Client: The target is single-stranded DNA-binding protein from Bacillales: MNTVSLIGRMTKAPQLKYLTEGRLQTSFVIAVSKGYKTDEADFVLCTIWGKLAETTVKYCGKGSLVGITGRLNTRSYEKGEGTRVFVTEVVVEDIRFLVTKKRDEKEDKQEQKKVETDFEFPTSQSNQLPV

The starting nanobody is: EVKLVESGGGLVQPGGSLRLSCAASGSISSFIVVGWYRQTPGKQRDLVADITSRGLEYYGDSVKGRFTISRDNTKNTVYLQMNSLKPEDTAVYYCYGLRSVRSEYWGQGTQVTVSS

This is the structural model for those sequences.
């Protein structure tokens, strides 16, 4: 059995990636509260494929509150120093848009210039884990 | 299994109105989104509008301000109110539902014709 259910806030607006053969993907990080009376969070990498990826990008932006269910997927790659790096991600099967925040284009452009350090989103095509 | 059945299509004059209905054989509250696509011959299906389980709405640019999507969970029905219709709105309109990453459903389609 491999299942996960999380509620969390997107750390930045998800972006839709167009792959070969018309495949669609989005990867993003959600901040999941660690628990009662804390402002600490777990940062969880999520990946969505297909039409659900397109739908997610359409309805979500930075700070959107989502509920997800999916499965854990693990992958690894070798760094150039012979070190093996492991990545764990949630492959999303269902998502619910609980509170959505879609910023206007002017504000988004200004924030992009100010913020250099959004977390890098590892994807199936990425060899690095930014979380 | 959920089946989607469209109704309300037809012939209308430019500037007129139509209301499309999509009746589901099961609960639409379980869908992530439900809505409408349209297709003209030789072209891909284009998103017209959809609505989330919590009532968030999204509209294609060509229909914003003219079309309104709504849903009635007790009747398991999604509606598309189409106002100020143009000849360019002529198409087959498909009801569409997405339940999960691999569970999508399409209706059979209903013809809308806006004739000058």

Consultant: All the structures and outcomes here are computed predictions, untested by experiment.

Client: Numbering each chain sequentially, the first step changes the binder's D to Y at position 50 in CDR2, with L to H at 98 and R to Q at 99 in CDR3. What happens?

Consultant: Predicted affinity decreases sharply. The binder's D50 forms a salt bridge with target K58 and hydrogen bonds with target Y59, while its L98 rests against target K51 and L52. R99 is peripheral. The variant cannot be placed reliably, so lost charge pairing and hydrophobic contact are only plausible causes. The start remains the working design.

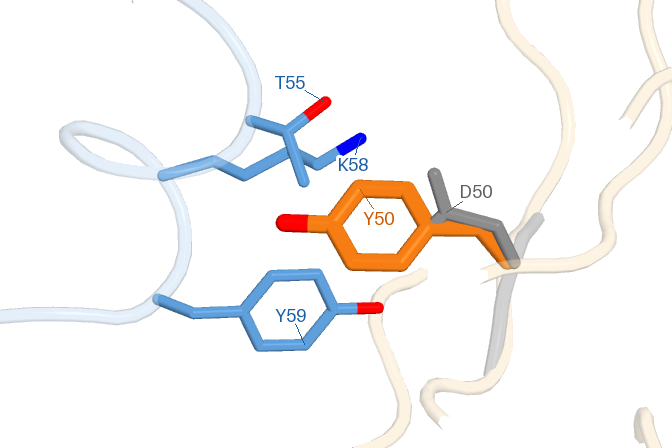
D to Y at position 50, overlaid on the earlier pose near target K58 and Y59, with the old side chain gray, the new orange and target residues blue. Here and below, any dashes link polar atoms that lie close in one sampled model; only those that persist from model to model count as bonds in the text.

Client: What about S to R at position 30 and I to V at 32 in CDR1, with L to K at 56 in CDR2?

Consultant: There is a large decrease in predicted affinity, so none is kept. Originally, S30 makes a backbone hydrogen bond to target R96, I32 meets target L52, D94 and F97, and L56 lies against target Y59 and T100. Adding two positive charges near a lysine-rich surface may be unfavorable, but the new contacts are uncertain.

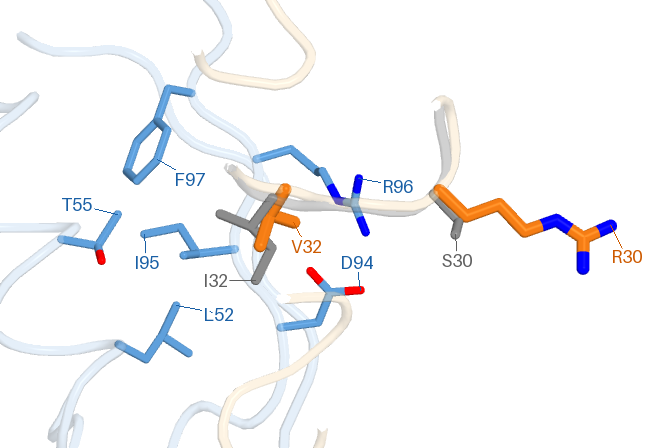
I to V at position 32 and S to R at 30, overlaid on the earlier pose near target L52, R96 and F97.

Client: And D to N at position 50, L to T at 56, and E to D at 104 in CDR3?

Consultant: Predicted affinity again decreases steeply, leaving the working design unchanged. Asparagine keeps aspartate's shape but lacks the charge that pairs with target K58, and threonine offers target Y59 less surface than leucine. The binder's E104 only grazes target K51. Without a dependable pose, these effects remain conjecture.

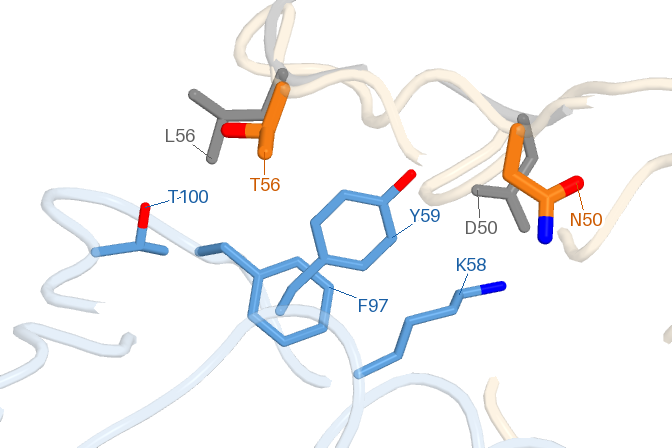
L to T at position 56 and D to N at 50, overlaid on the earlier pose near target K58, Y59 and T100.

Client: Next comes I to V at position 32, with T to N at 52 and R to L at 54 in CDR2.

Consultant: Predicted affinity increases, and this becomes the working design. R54 hydrogen bonds to the backbone of target L98; leucine gives that up but lies along target F97, L98, V99 and T100, a largely hydrophobic stretch that probably suits it. V32 keeps target L52 and F97 and trades D94 for I95. N52, like threonine, touches target Y59 and F97. Elsewhere, binder S100 gains contact with target D94, while binder F31 and L56 lose target R96 and T100, respectively. No single change can take the credit.

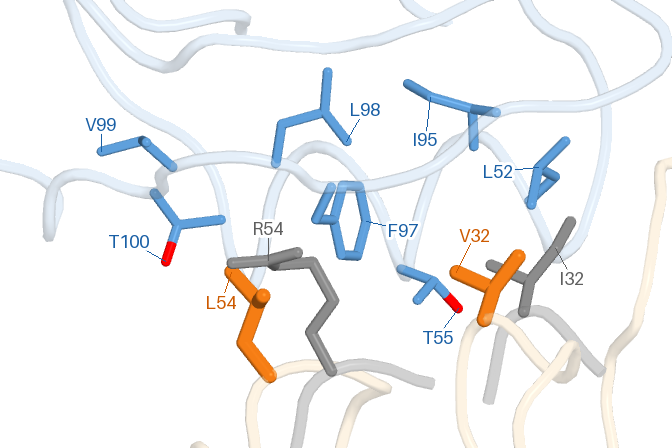
I to V at position 32 and R to L at 54, with target L52, I95, F97, L98 and V99.

Client: From there, how about L to F at position 54 and Y to D at 58 in CDR2, with S to H at 100 in CDR3?

Consultant: They decrease predicted affinity greatly and are dropped. The binder's Y58 lies against target K58 and Y59, and aspartate would remove that broad aromatic surface. Larger rings at 54 and 100 might also crowd target F97 and D94, though no trustworthy arrangement emerges to show it.

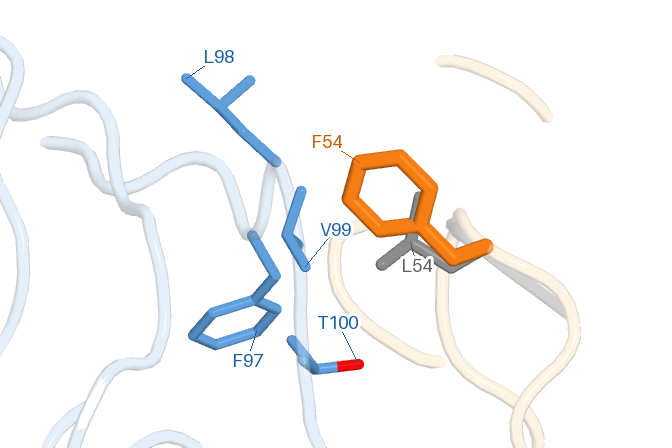
L to F at position 54, beside target F97, L98, V99 and T100.

Client: What follows from F to L at position 31 in CDR1, L to R at 56, and R to S at 102 in CDR3?

Consultant: An increase in predicted affinity, so all three join the working design. R56 still leans on target Y59, without L56's backbone hydrogen bond there, and now hydrogen bonds to target T100's backbone and side chain. Where R102 merely brushes target E93, S102 hydrogen bonds to it through both backbone and side chain, and binder S100 bonds to it too. Neither residue at 31 makes lasting contact. The added polar bonds are a likely explanation, though their shares are unknown.

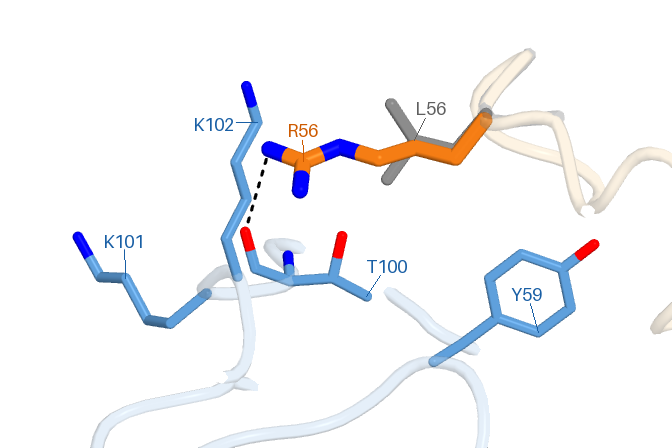
L to R at position 56, with target Y59, T100, K101 and K102.

Client: Now take L to I at position 54, with Y to F at 96 and L to N at 98 in CDR3.

Consultant: Predicted affinity decreases markedly, and the step is discarded. Binder L54 covers target F97, L98 and V99, whereas isoleucine reaches only target T100. Binder N98 nearly loses leucine's contact with target K51 and L52, while F96 touches that lysine as tyrosine does. Weaker hydrophobic packing at two places seems the likeliest cause.

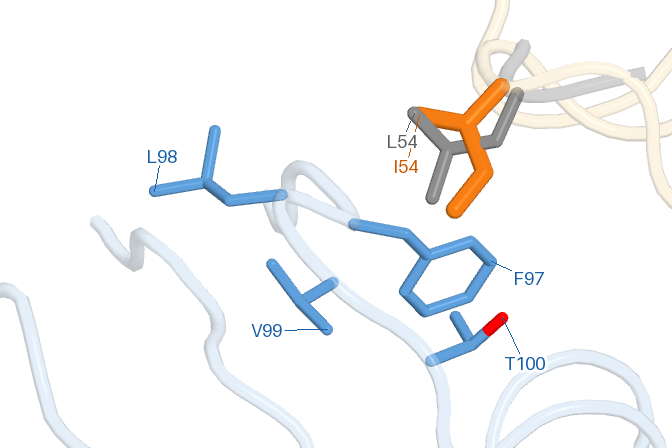
L to I at position 54, beside target F97, L98, V99 and T100.

Client: What about D to L at position 50, L to T at 54 and L to F at 98?

Consultant: The working design stays, because predicted affinity decreases heavily. Leucine cannot form the salt bridge to target K58, threonine offers less to the patch around target F97, and phenylalanine may be too bulky beside target K51 and L52. These are inferences, as the variant's placement is unresolved.

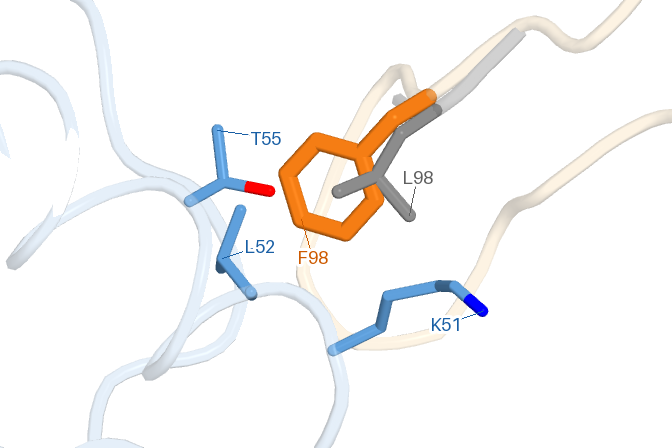
L to F at position 98, overlaid on the earlier pose near target K51, L52 and T55.

Client: And V to T at position 33 in CDR1, S to T at 100 and S to D at 102?

Consultant: This step brings a steep decrease in predicted affinity and is set aside. V33 sits against target T55, and both serines hydrogen bond to target E93. The new geometry is uncertain, but aspartate could repel that glutamate, and threonine's extra methyl at 100 could disturb the bonding.

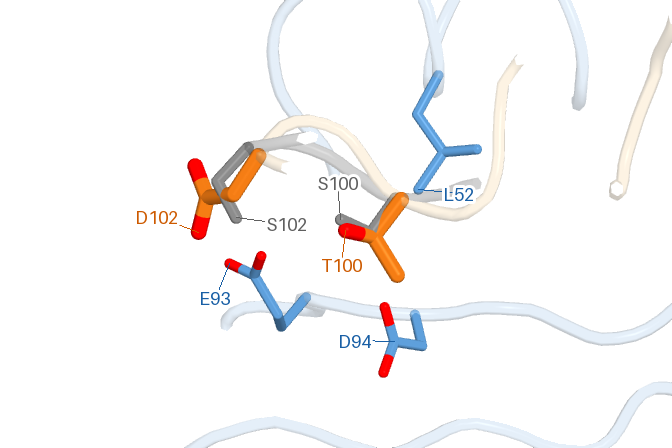
S to T at position 100 and S to D at 102, overlaid on the earlier pose near target E93 and D94.

Client: Within CDR2, what of N to F at position 52, L to R at 54 and R to S at 56?

Consultant: Predicted affinity decreases by a wide margin, so nothing carries forward. No clear pose emerges. Phenylalanine may crowd target Y59 and F97, and serine is probably too short to reach target T100. The starting design accommodates R54, so its return alone is an incomplete explanation.

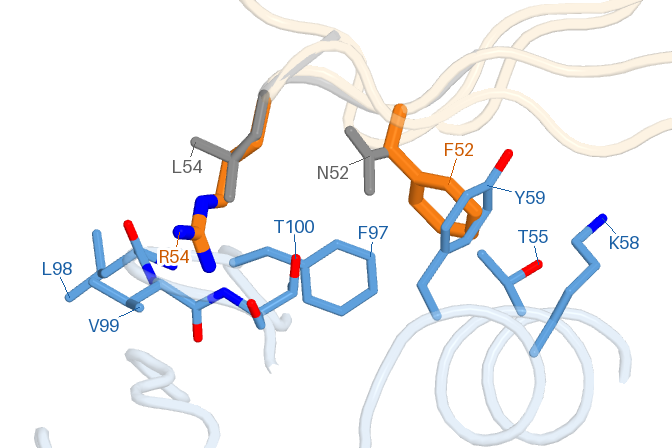
L to R at position 54 and N to F at 52, overlaid on the earlier pose near target Y59, F97 and L98.

Client: Then D to P at position 50, N to K at 52 and Y to R at 96?

Consultant: A severe decrease in predicted affinity rules these out. Proline removes the carboxylate and backbone NH beside target K58 and Y59. Lysine adds positive charge nearby, and arginine replaces a ring resting on target K51. Repulsion is plausible, although the complex is too uncertain to confirm it.

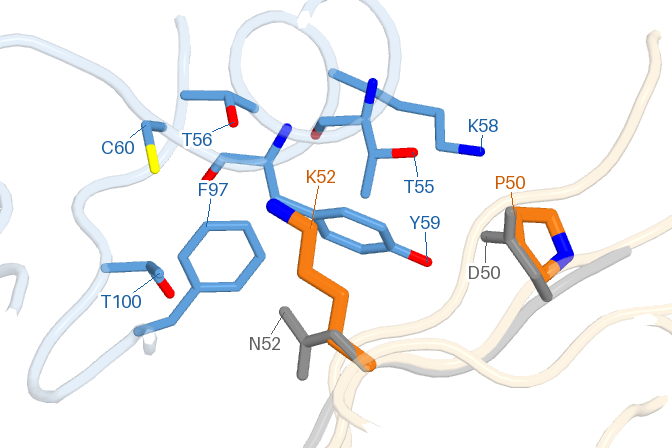
N to K at position 52 and D to P at 50, overlaid on the earlier pose near target K58, Y59 and F97.

Client: How do V to Y at position 32, V to W at 33 and D to W at 50 fare?

Consultant: Predicted affinity decreases drastically, and the working design stands. The valines fit against target L52, T55, I95 and F97, where large rings may lack room. Tryptophan at 50 also forfeits the salt bridge. The variant finds no convincing placement.

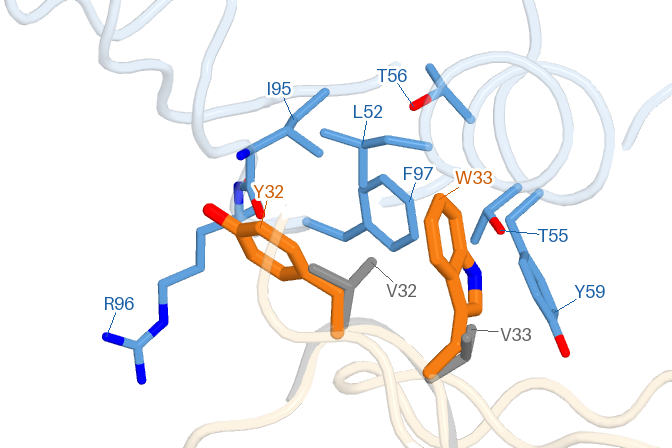
V to Y at position 32 and V to W at 33, overlaid on the earlier pose near target L52, T55 and F97.

Client: What about V to L at position 33, N to Y at 52 and L to F at 54?

Consultant: Together they decrease predicted affinity substantially and are not adopted. Each enlarges a side chain already touching the target, around its T55, Y59 and F97. Overfilling is a reasonable guess, with no reliable new contacts to check it against.

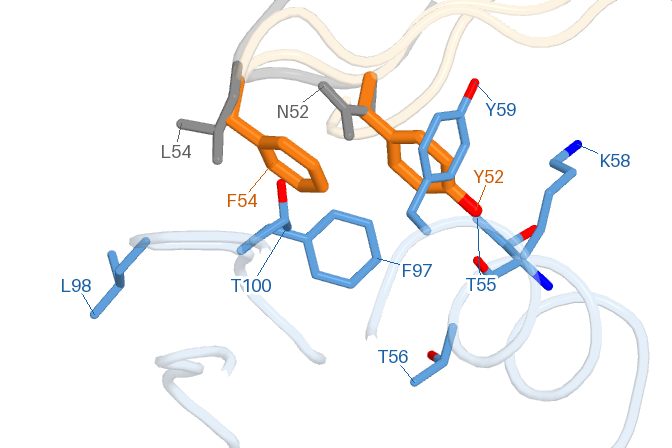
N to Y at position 52 and L to F at 54, overlaid on the earlier pose near target Y59, F97 and L98.

Client: And V to Q at position 33, R to L at 56, and V to Y at 101 in CDR3?

Consultant: Predicted affinity decreases strongly, so these are left behind. Leucine, tolerated earlier at 56, cannot make arginine's hydrogen bonds to target T100. V101 nestles against target L52 and E93, pairing backbones with the latter. Tyrosine might disrupt that fit, as might glutamine beside target T55, but the pose is undetermined.

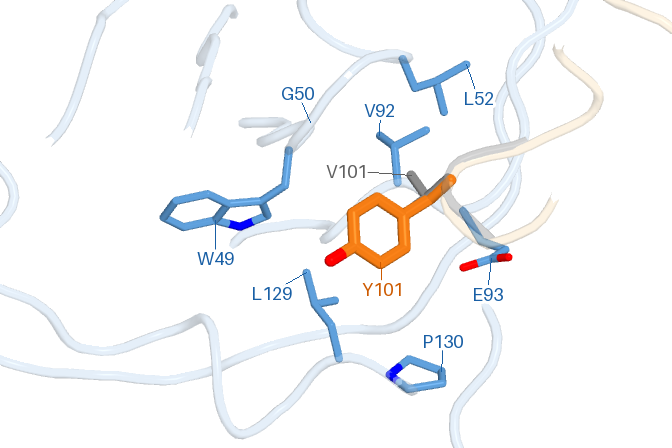
V to Y at position 101, with target W49, L52, V92 and E93.

Client: Within CDR3, what of R to K at position 99, V to G at 101 and S to Y at 102?

Consultant: The result is a large decrease in predicted affinity, and the working design is retained. G101 keeps the backbone bond to target E93 but loses valine's packing. Y102 only skims target W49, V92 and E93, and the hydrogen bonds from binder positions 100 and 102 disappear. K99 loses just a faint contact with target D94. Backbone pairing alone appears insufficient.

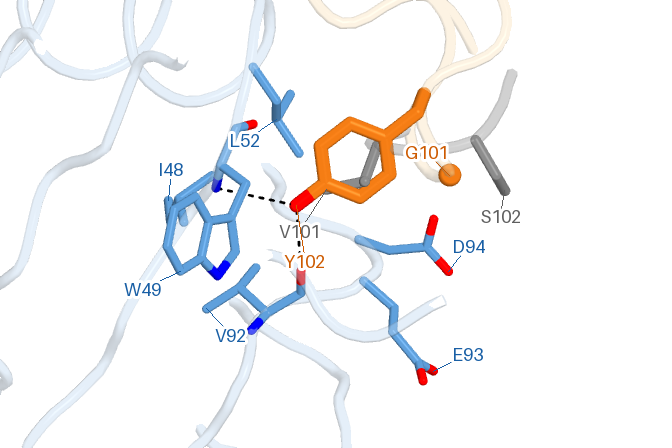
V to G at position 101 and S to Y at 102, with target W49, L52, V92 and E93.

Client: Which design is best overall?

Consultant: The one from the sixth step, carrying L31, V32, N52, L54, R56 and S102. It has a confidently modelled interface and a large increase in predicted affinity over the start: EVKLVESGGGLVQPGGSLRLSCAASGSISSLVVVGWYRQTPGKQRDLVADINSLGREYYGDSVKGRFTISRDNTKNTVYLQMNSLKPEDTAVYYCYGLRSVSSEYWGQGTQVTVSS

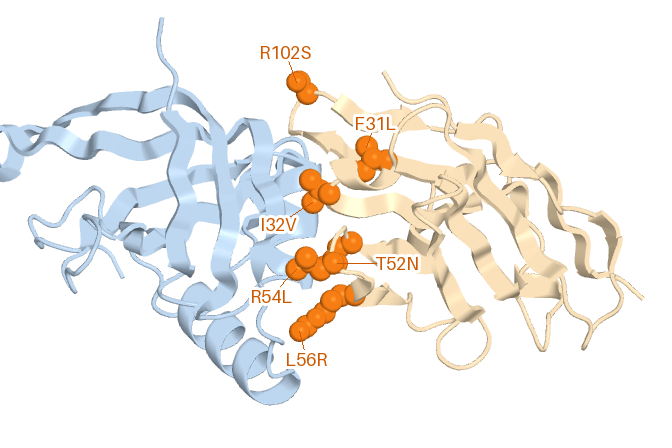
The final complex, with the target pale blue, the binder pale orange and side chains differing from the start as orange spheres.

Client: So what does this target want from a binder?

Consultant: The changes come in groups, so individual preferences are inferred. Against the target's helical K51, L52, T55, K58 and Y59, the predictions favor a binder with acidic D50, aromatic Y58 and Y96, and aliphatic V33 and L98. Along the target stretch from I95 to T100, they favor compact V32 and N52, leucine at 54 and a long hydrogen bond donor, arginine, at 56. Around target E93, they favor small hydroxyl side chains at 100 and 102 flanking V101.

They argue against removing the binder's charge at 50, putting large rings at 32, 33, 52 or 54, making 98 polar, stripping the side chain from 101, or placing an acid or a bulky ring at 102.